Designing an antibody against cyanobacterial PsbP

How does an antibody grip a surface where aspartates lie among aromatic and aliphatic side chains? Burying a carboxylate costs it its water, so polar partners and nonpolar packing must fit together. Our target is PsbP, a protein of the photosystem II oxygen evolving complex, and our binder is an antibody Fv. All structures and binding changes here are computed predictions, not laboratory measurements.

Target: MAESRGVEWYREWYWRSVPALVAGLVALGLTGCNTLGLSRSPESDEEMGNQYVNSGFRGDSLVSRVKPVRVGLPNGWQAAPEGNLHPSADLEAYNPDQDLFLVVLGESRAAVGPGNLEEQASNYLQILKSGFSGGTANQSRTGVNQVDSFPAVQYEVRGEVAQRPVAYLHTTVEMGEEYYQVVVWTPDDLRMANADAMRSIVQEFSAAQQ

Starting Fv: VH: DVQLQESGPSLVKPSQTLSLTCSVTGDSITEGTWSWIRKFPGNRLEYMGYVDYEGSIYYNPSLKSRISITRDTSKNQYYLDLNSVTTEDTATYYCANLNRAYWGQGTLVTVSA VL: DIVLTQSPATLSVTPGNSVSLSCRASQSVGNDLHWYQQKSHESPRLLIKYAAMPMSGIPSRFRGRGRGTRFRLSINSVETEDFGMYFCQQSFSKPYTFGGGTKLEIK

The predicted pose of the binder on its target:
Amino acid sequence: MAESRGVEWYREWYWRSVPALVAGLVALGLTGCNTLGLSRSPESDEEMGNQYVNSGFRGDSLVSRVKPVRVGLPNGWQAAPEGNLHPSADLEAYNPDQDLFLVVLGESRAAVGPGNLEEQASNYLQILKSGFSGGTANQSRTGVNQVDSFPAVQYEVRGEVAQRPVAYLHTTVEMGEEYYQVVVWTPDDLRMANADAMRSIVQEFSAAQQ
Amino acid sequence: DVQLQESGPSLVKPSQTLSLTCSVTGDSITEGTWSWIRKFPGNRLEYMGYVDYEGSIYYNPSLKSRISITRDTSKNQYYLDLNSVTTEDTATYYCANLNRAYWGQGTLVTVSA
Amino acid sequence: DIVLTQSPATLSVTPGNSVSLSCRASQSVGNDLHWYQQKSHESPRLLIKYAAMPMSGIPSRFRGRGRGTRFRLSINSVETEDFGMYFCQQSFSKPYTFGGGTKLEIK
């Protein structure tokens, strides 16, 4: 009985991951799945231990405790407090002054089943869009094909979540035996002002060194 | 540095139109959502409405058809007109971009005969 | 409209002590609840966004928590610069609404 991650258990994990990502900004009244596991122990020392301060000039670096990945935190970015963006995120950060949000979600290739990077990126995009409301969703593939020299597929996605316009930059990265969703989002009315910041933070994602 | 500055008369007579200008420097009003908010005596805050980056408008239903918000992108300004004012419209008026946490300094408008 | 009820209306505290301010929504606003500080003769200053996310430059003694209809703002070891008005604001449903405020004053 290999760790097959049972279809029902697996879909529940996906649903919690994707709907919370879609709803992270505009569906700020959604279910408690994004905070359930992270709010039970808000003691400062343990929560503070998940943050690394690398430099005061370029911000901090955030390193996952479970996966071999990190993201650099440029000025203005900081770790999300108490992990309240997504309960299953491997990394989560925000830039409060620009209303920008980042989550990173990793999955083993065995858990997602057969398919190449293109197929997995398409599957993740379909899950992201399934949380949209209203009648419009626009997507556009970008020219980005790597992050930290790993193969990647990136989409710009615009839609409504709970009737709130949101813009996403969704990047699927194939890193060894894992796929990572690197998801950045902002209110759609800030999409153009934040475009460079959104593109830049994705490129701060990298494999962590021991 | 983004700054929002309200300007307009500090005294308006009842039944007249209250007209205010918000001048924005350091950012373009063609991005983001630009709001008017007022604070009454007694510290009650009321959200009045906005104009967004596409020029779309929202008005608080409590102000019915008395309110008009417009913009001039060439001057990087947006405006509030509130018609048929009464003494109950006496308040400090703020322009703001709530998502970016930008607020003007506020301007007190008194409505009295 | 969603009504936000803040309590207490006035909170007197000696600097160095800790306080907790309450905001209750008439219906669920998820975590679309934000905390502002307003000192005399100043514009509102956003402290905490989305219930628990501090703005840059906000001292770590300010902490927000809550979800749904019940929210709190905690200030550990109040400093003299913290005295003033505190408002909660919801952005879940238009029109956006503000609480009536809590005045934090020196005891």

Numbering runs sequentially along each chain. Binder residues are labelled heavy or light. Each round is compared with the parent sequence, the best design up to that point.

1. We begin with heavy Y53K/light N31G. Heavy Y53, in CDR-H2, hydrogen bonds to target D188 and lies against D189, while light N31 has no stable contact. Seemingly, the variant's predicted affinity is far lower than that of the parent sequence. No reliable pose emerges. Lysine may be a poor substitute for the ring despite its complementary charge, but the two replacements cannot be separated.

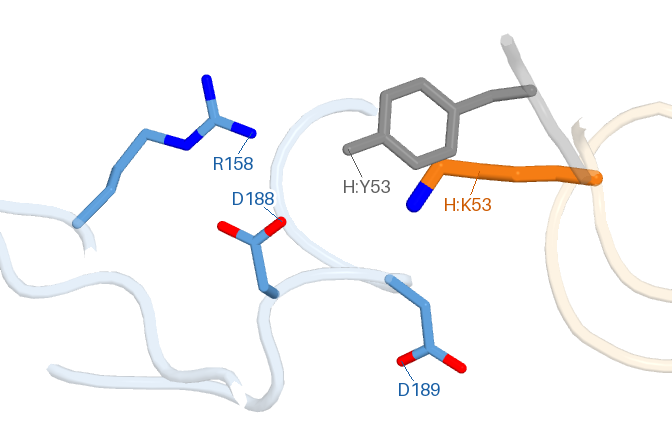
Heavy Y53K near target R158, D188 and D189, with the old side chain gray, the new one orange and target residues blue. Throughout, dashed lines are the polar contacts of just the one model drawn; a bond that most other predictions lack is treated as absent in the text.

2. Light G30D changes a CDR-L1 glycine that makes no lasting contact. In silico, it should leave affinity about the same. The pose shifts and the aspartate only grazes target T35, probably too little to matter. We keep the parent sequence.

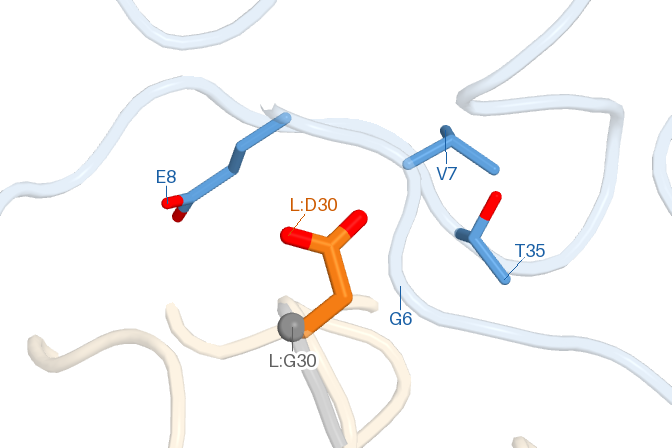
Light G30D with target G6, V7, E8 and T35, the old binder laid onto the new pose.

3. Light M53Y alters a CDR-L2 methionine nestled against target L85, Y94 and F101. The binder with this replacement is predicted to underperform the parent sequence. Its placement is uncertain; a flexible methionine plausibly fits this hydrophobic patch better than a rigid ring.

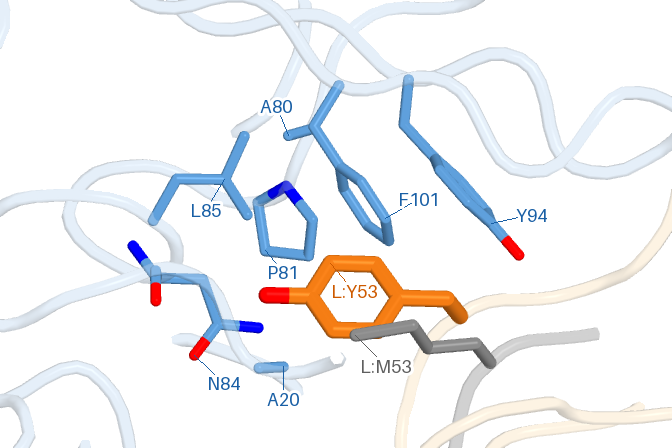
Light M53Y beside target L85, Y94 and F101.

4. Heavy R100G removes a CDR-H3 side chain that hydrogen bonds to the backbone of target D97 and rests on L190. If you make this replacement, predicted binding drops sharply. The complex has no dependable pose. Glycine presumably leaves L190 uncovered and may loosen the loop.

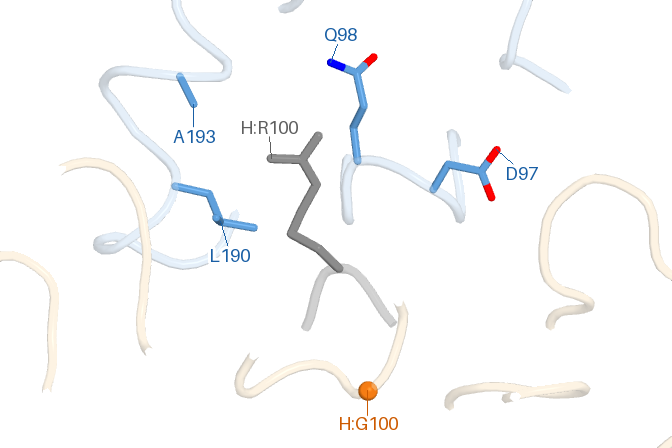
Heavy R100G with target D97, Q98, L190 and A193, the variant laid onto the earlier pose.

5. Next comes light Y50L/A52R, in CDR-L2. Light Y50 hydrogen bonds to target D99 and packs against F101, while light A52 brushes P81 and N84. Here the computed binding is much weaker than that of the parent sequence, with no trustworthy pose. Leucine cannot supply the hydrogen bond and arginine may crowd its neighbours; either could be responsible.

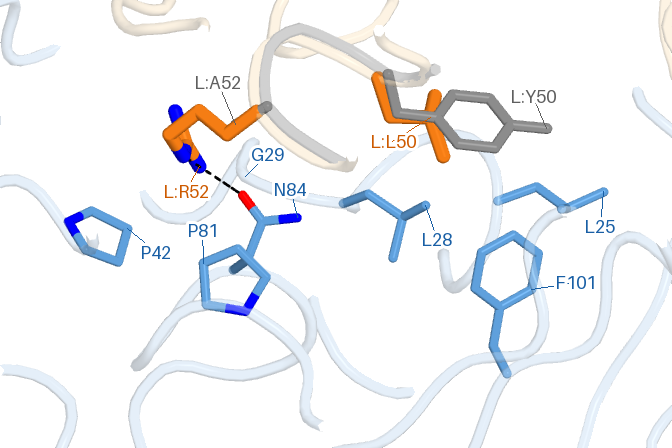
Light Y50L/A52R near target P81, N84 and F101.

6. Heavy N99R replaces a CDR-H3 asparagine that only skims target D99, P187, D189 and L190. The predicted status is improved affinity, and this variant becomes the parent sequence. In a shifted pose, the arginine forms salt bridges with target D99 and D189 and packs against P187 and L190. Light Y50 and M55 also gain packing on target D99 and D97, respectively. Arginine likely suits this spot because its long stem covers nonpolar surface while its charged tip reaches the carboxylates.

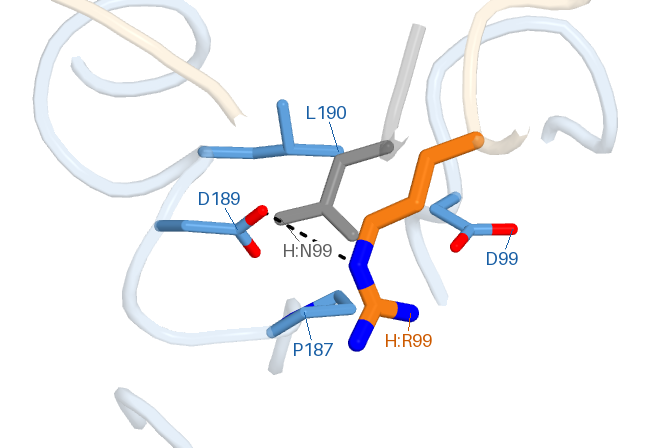
Heavy N99R among target D99, P187, D189 and L190.

7. Light G30D returns on the new parent sequence, where the glycine still has no steady partner. This time the modelled affinity appears lower. The aspartate finds no partner either, and the shifted pose adds contacts from heavy E31 to target A193 and heavy R100 to Q98. These contacts do not explain the loss.

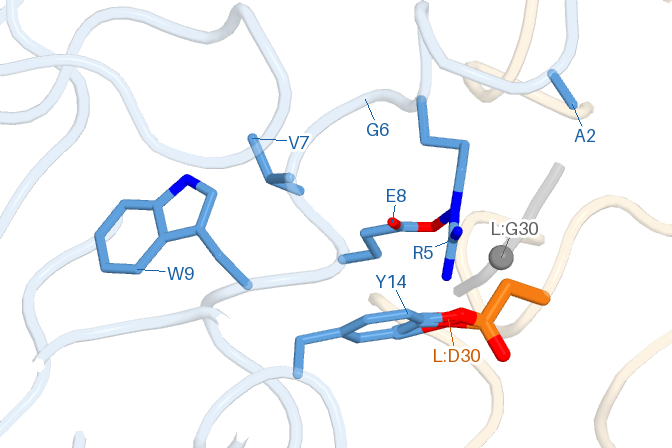
Light G30D near target R5, G6, V7 and E8.

8. Light Y50F removes just the hydroxyl from a tyrosine that hydrogen bonds to target D99 and packs on D99 and F101. In silico, it should lower affinity greatly. The pose moves, and the ring keeps target F101 and meets Y14 but loses D99. This single replacement suggests that the hydroxyl is an important anchor, consistent with round 5.

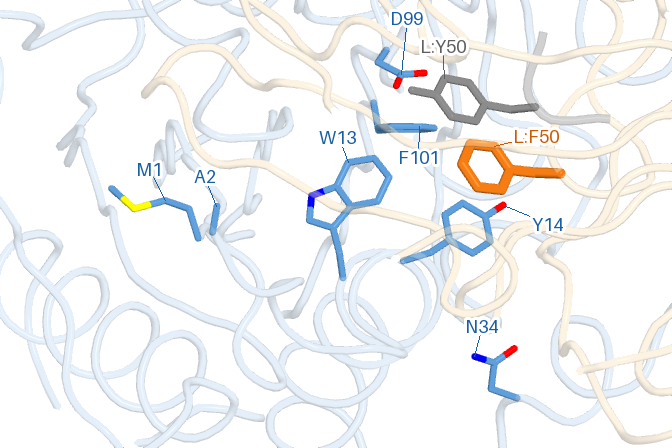
Light Y50F with target Y14, D99 and F101.

9. Light N31Q/Y50G lengthens a residue that grazes target N34 and removes the tyrosine serving D99 and F101. The binder with both is expected to fall far short of the parent sequence. No convincing pose is found. Given round 8, losing the tyrosine is a sufficient explanation, although the glutamine's effect is unknown.

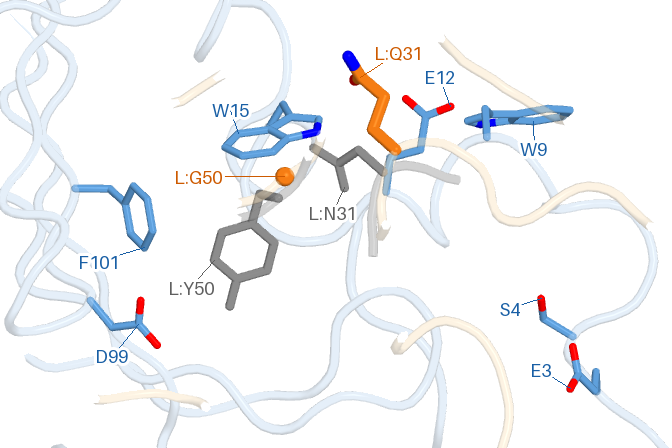
Light N31Q/Y50G with target residues including W9, E12, D99 and F101.

10. Light G30Y/F92L changes the contact-free glycine and a CDR-L3 phenylalanine in faint contact with target R164. If you make both replacements, predicted binding goes down steeply. The leucine packs against target R164 and hydrogen bonds to it through its own backbone, while the tyrosine finds no partner. As the pose shifts, light A52 gains target S41 and light M55 loses D97. The cause is unclear, but new contacts evidently need not mean a better design.

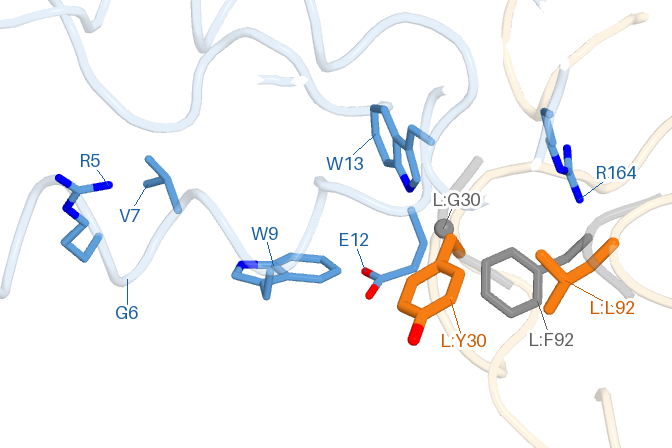
Light G30Y/F92L near target R5, W9, W13 and R164.

11. Light D32N neutralizes a CDR-L1 aspartate that now forms a salt bridge with target R164. Binding of this variant is modelled as weaker than that of the parent sequence. The pose shifts, and the asparagine hardly reaches R164. Since the two side chains are similar in shape, charge is the likely difference.

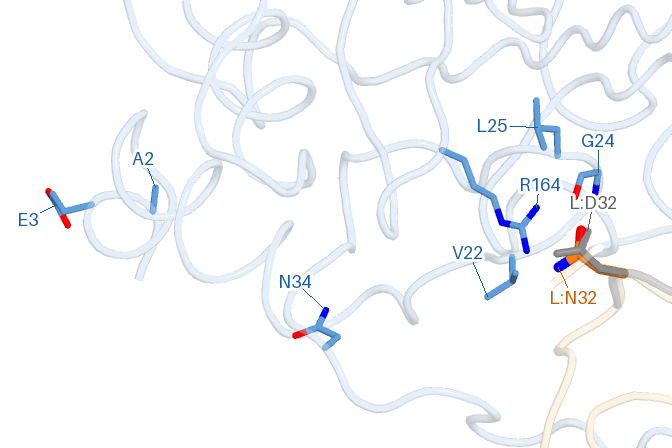
Light D32N with target N34 and R164.

12. Light D32T puts a short, branched side chain in place of that same partner of target R164. Its predicted status is diminished affinity. Threonine only brushes R164, and a salt bridge from light R65 to target E46 in the shifted pose does not make up the difference. Both neutral replacements point to a need for negative charge here.

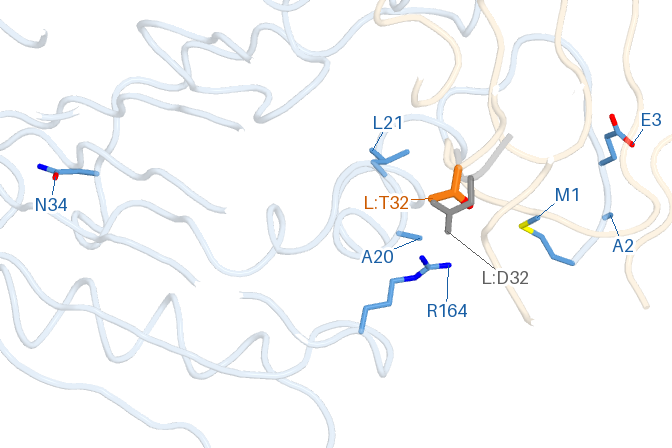
Light D32T with target N34 and R164.

13. Consider heavy G32R/light F92Y. Heavy G32, in CDR-H1, makes a backbone-to-backbone hydrogen bond with target D189, and light F92 lightly touches R164. The computed affinity seems far lower than that of the parent sequence, and the pose is unresolved. So close an approach may leave no room for arginine, though the tyrosine could also contribute.

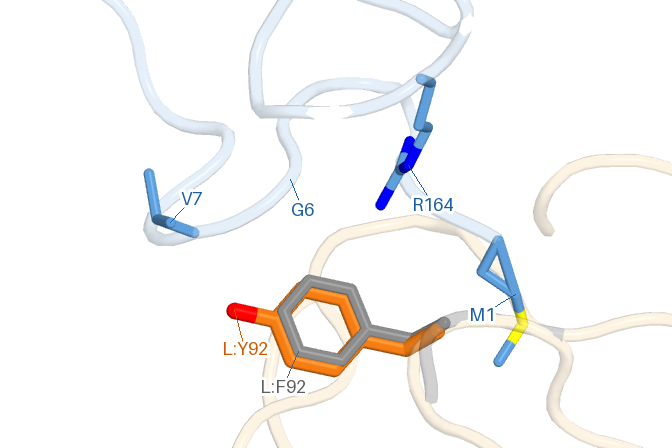
Light F92Y with target M1, G6, V7 and R164, the variant laid onto the earlier pose.

14. Light S56H replaces a CDR-L2 serine that hydrogen bonds to target D97 through both backbone and side chain. In silico, it should reduce affinity. The histidine bonds to target Q78 instead and the pose shifts: heavy G32 and T33 lose hydrogen bonds to D189, and heavy E31 leaves A193. A small donor probably fits beside target D97 without displacing the rest of the binder.

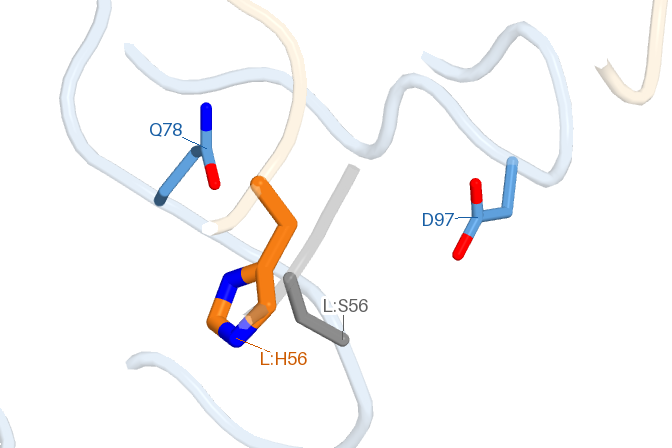
Light S56H with target Q78 and D97.

15. In heavy R100L/light G30D, the outgoing arginine bonds to the backbone of target D97 and packs on L190, while the glycine has no regular contact. The binder with this pair is predicted to outbind the parent sequence and takes its place. In an adjusted pose, leucine packs against target Q98 and L190, and the aspartate remains unpartnered. Together with round 4, this suggests that heavy position 100 needs nonpolar bulk more than charge. Light G30D did not help alone, but leucine is never tested alone, so the gain belongs to the pair.

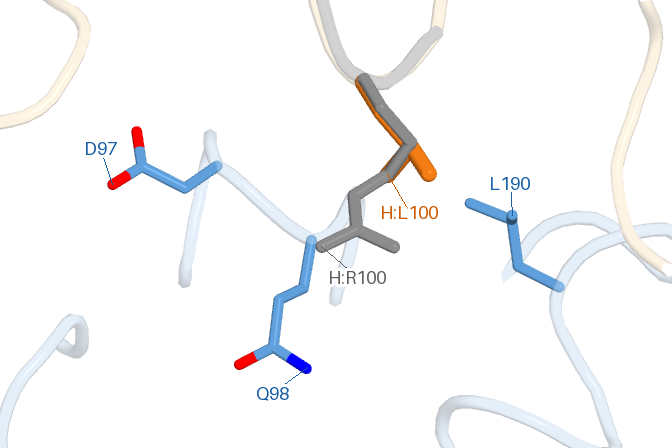
Heavy R100L with target D97, Q98 and L190.

16. Light N31I/M55L changes an asparagine with no steady contact and a CDR-L2 methionine lying on target P96 and D97. If you make these replacements, predicted binding roughly stays put. The isoleucine grazes target N84, the leucine only skims P96 and D97, and heavy E31 loses A193 as the pose shifts. These contacts may matter little, or the effects may cancel. The parent sequence stays.

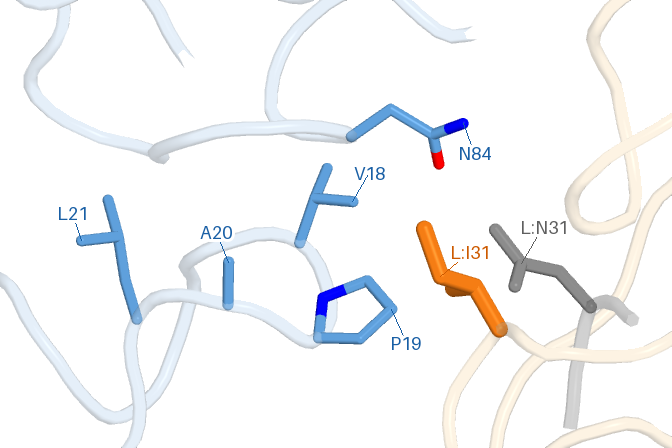
Light N31I near target V18, P19, A20, L21 and N84.

17. Heavy L100N/light A52Y replaces the leucine packed on target Q98 and L190 and an alanine just touching Y94. The variant's predicted binding is much weaker than that of the parent sequence. No credible pose results. Asparagine may cover L190 poorly, and tyrosine may be too large, as arginine perhaps was in round 5; neither effect is isolated.

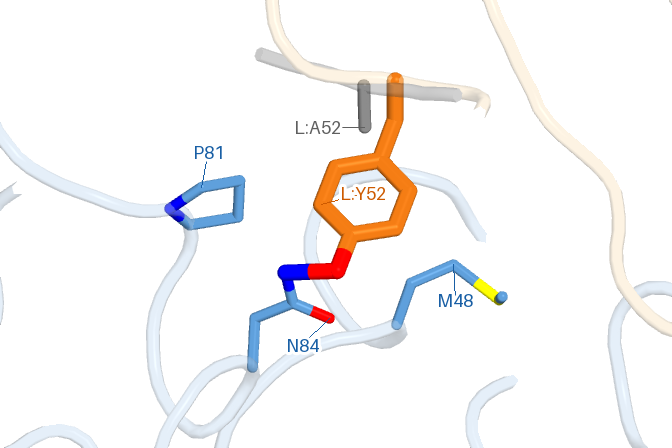
Light A52Y near target M48, P81 and N84.

The best design is that of round 15, carrying heavy N99R/R100L and light G30D. It is predicted to bind far better than the start, with moderate confidence in the modelled interface.

Final Fv: VH: DVQLQESGPSLVKPSQTLSLTCSVTGDSITEGTWSWIRKFPGNRLEYMGYVDYEGSIYYNPSLKSRISITRDTSKNQYYLDLNSVTTEDTATYYCANLRLAYWGQGTLVTVSA VL: DIVLTQSPATLSVTPGNSVSLSCRASQSVDNDLHWYQQKSHESPRLLIKYAAMPMSGIPSRFRGRGRGTRFRLSINSVETEDFGMYFCQQSFSKPYTFGGGTKLEIK

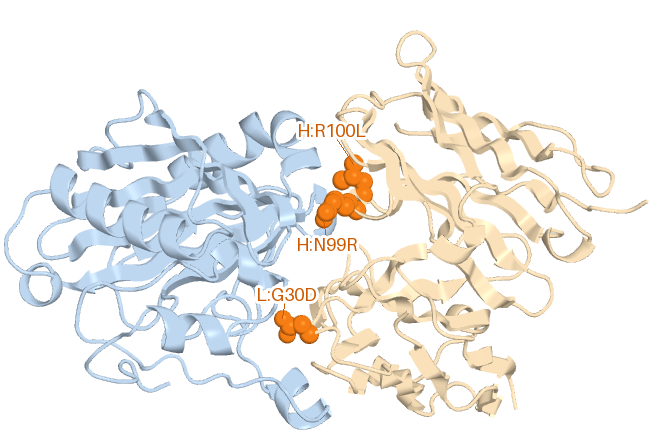
The final complex, with the target pale blue, the binder pale orange and side chains that differ from the start as orange spheres.

What does this target want? The predictions favor arginine at heavy 99 to bridge target D99 and D189, beside a nonpolar side chain such as leucine at heavy 100 to cover L190. On the light chain, they favor Y50 with its hydroxyl on target D99, flexible M53 against Y94 and F101, small S56 at D97, and acidic D32 opposite R164. Heavy G32, T33 and Y53 hold target D188 and D189, and light K49 pairs with D99; these seem worth keeping, though none is tested alone.

The predictions argue against glycine at heavy 100, neutral residues at light 32, larger rings at light 53 or 56, and any loss of the light Y50 hydroxyl. Less certainly, they discourage bulky replacements at heavy 32 and light 52.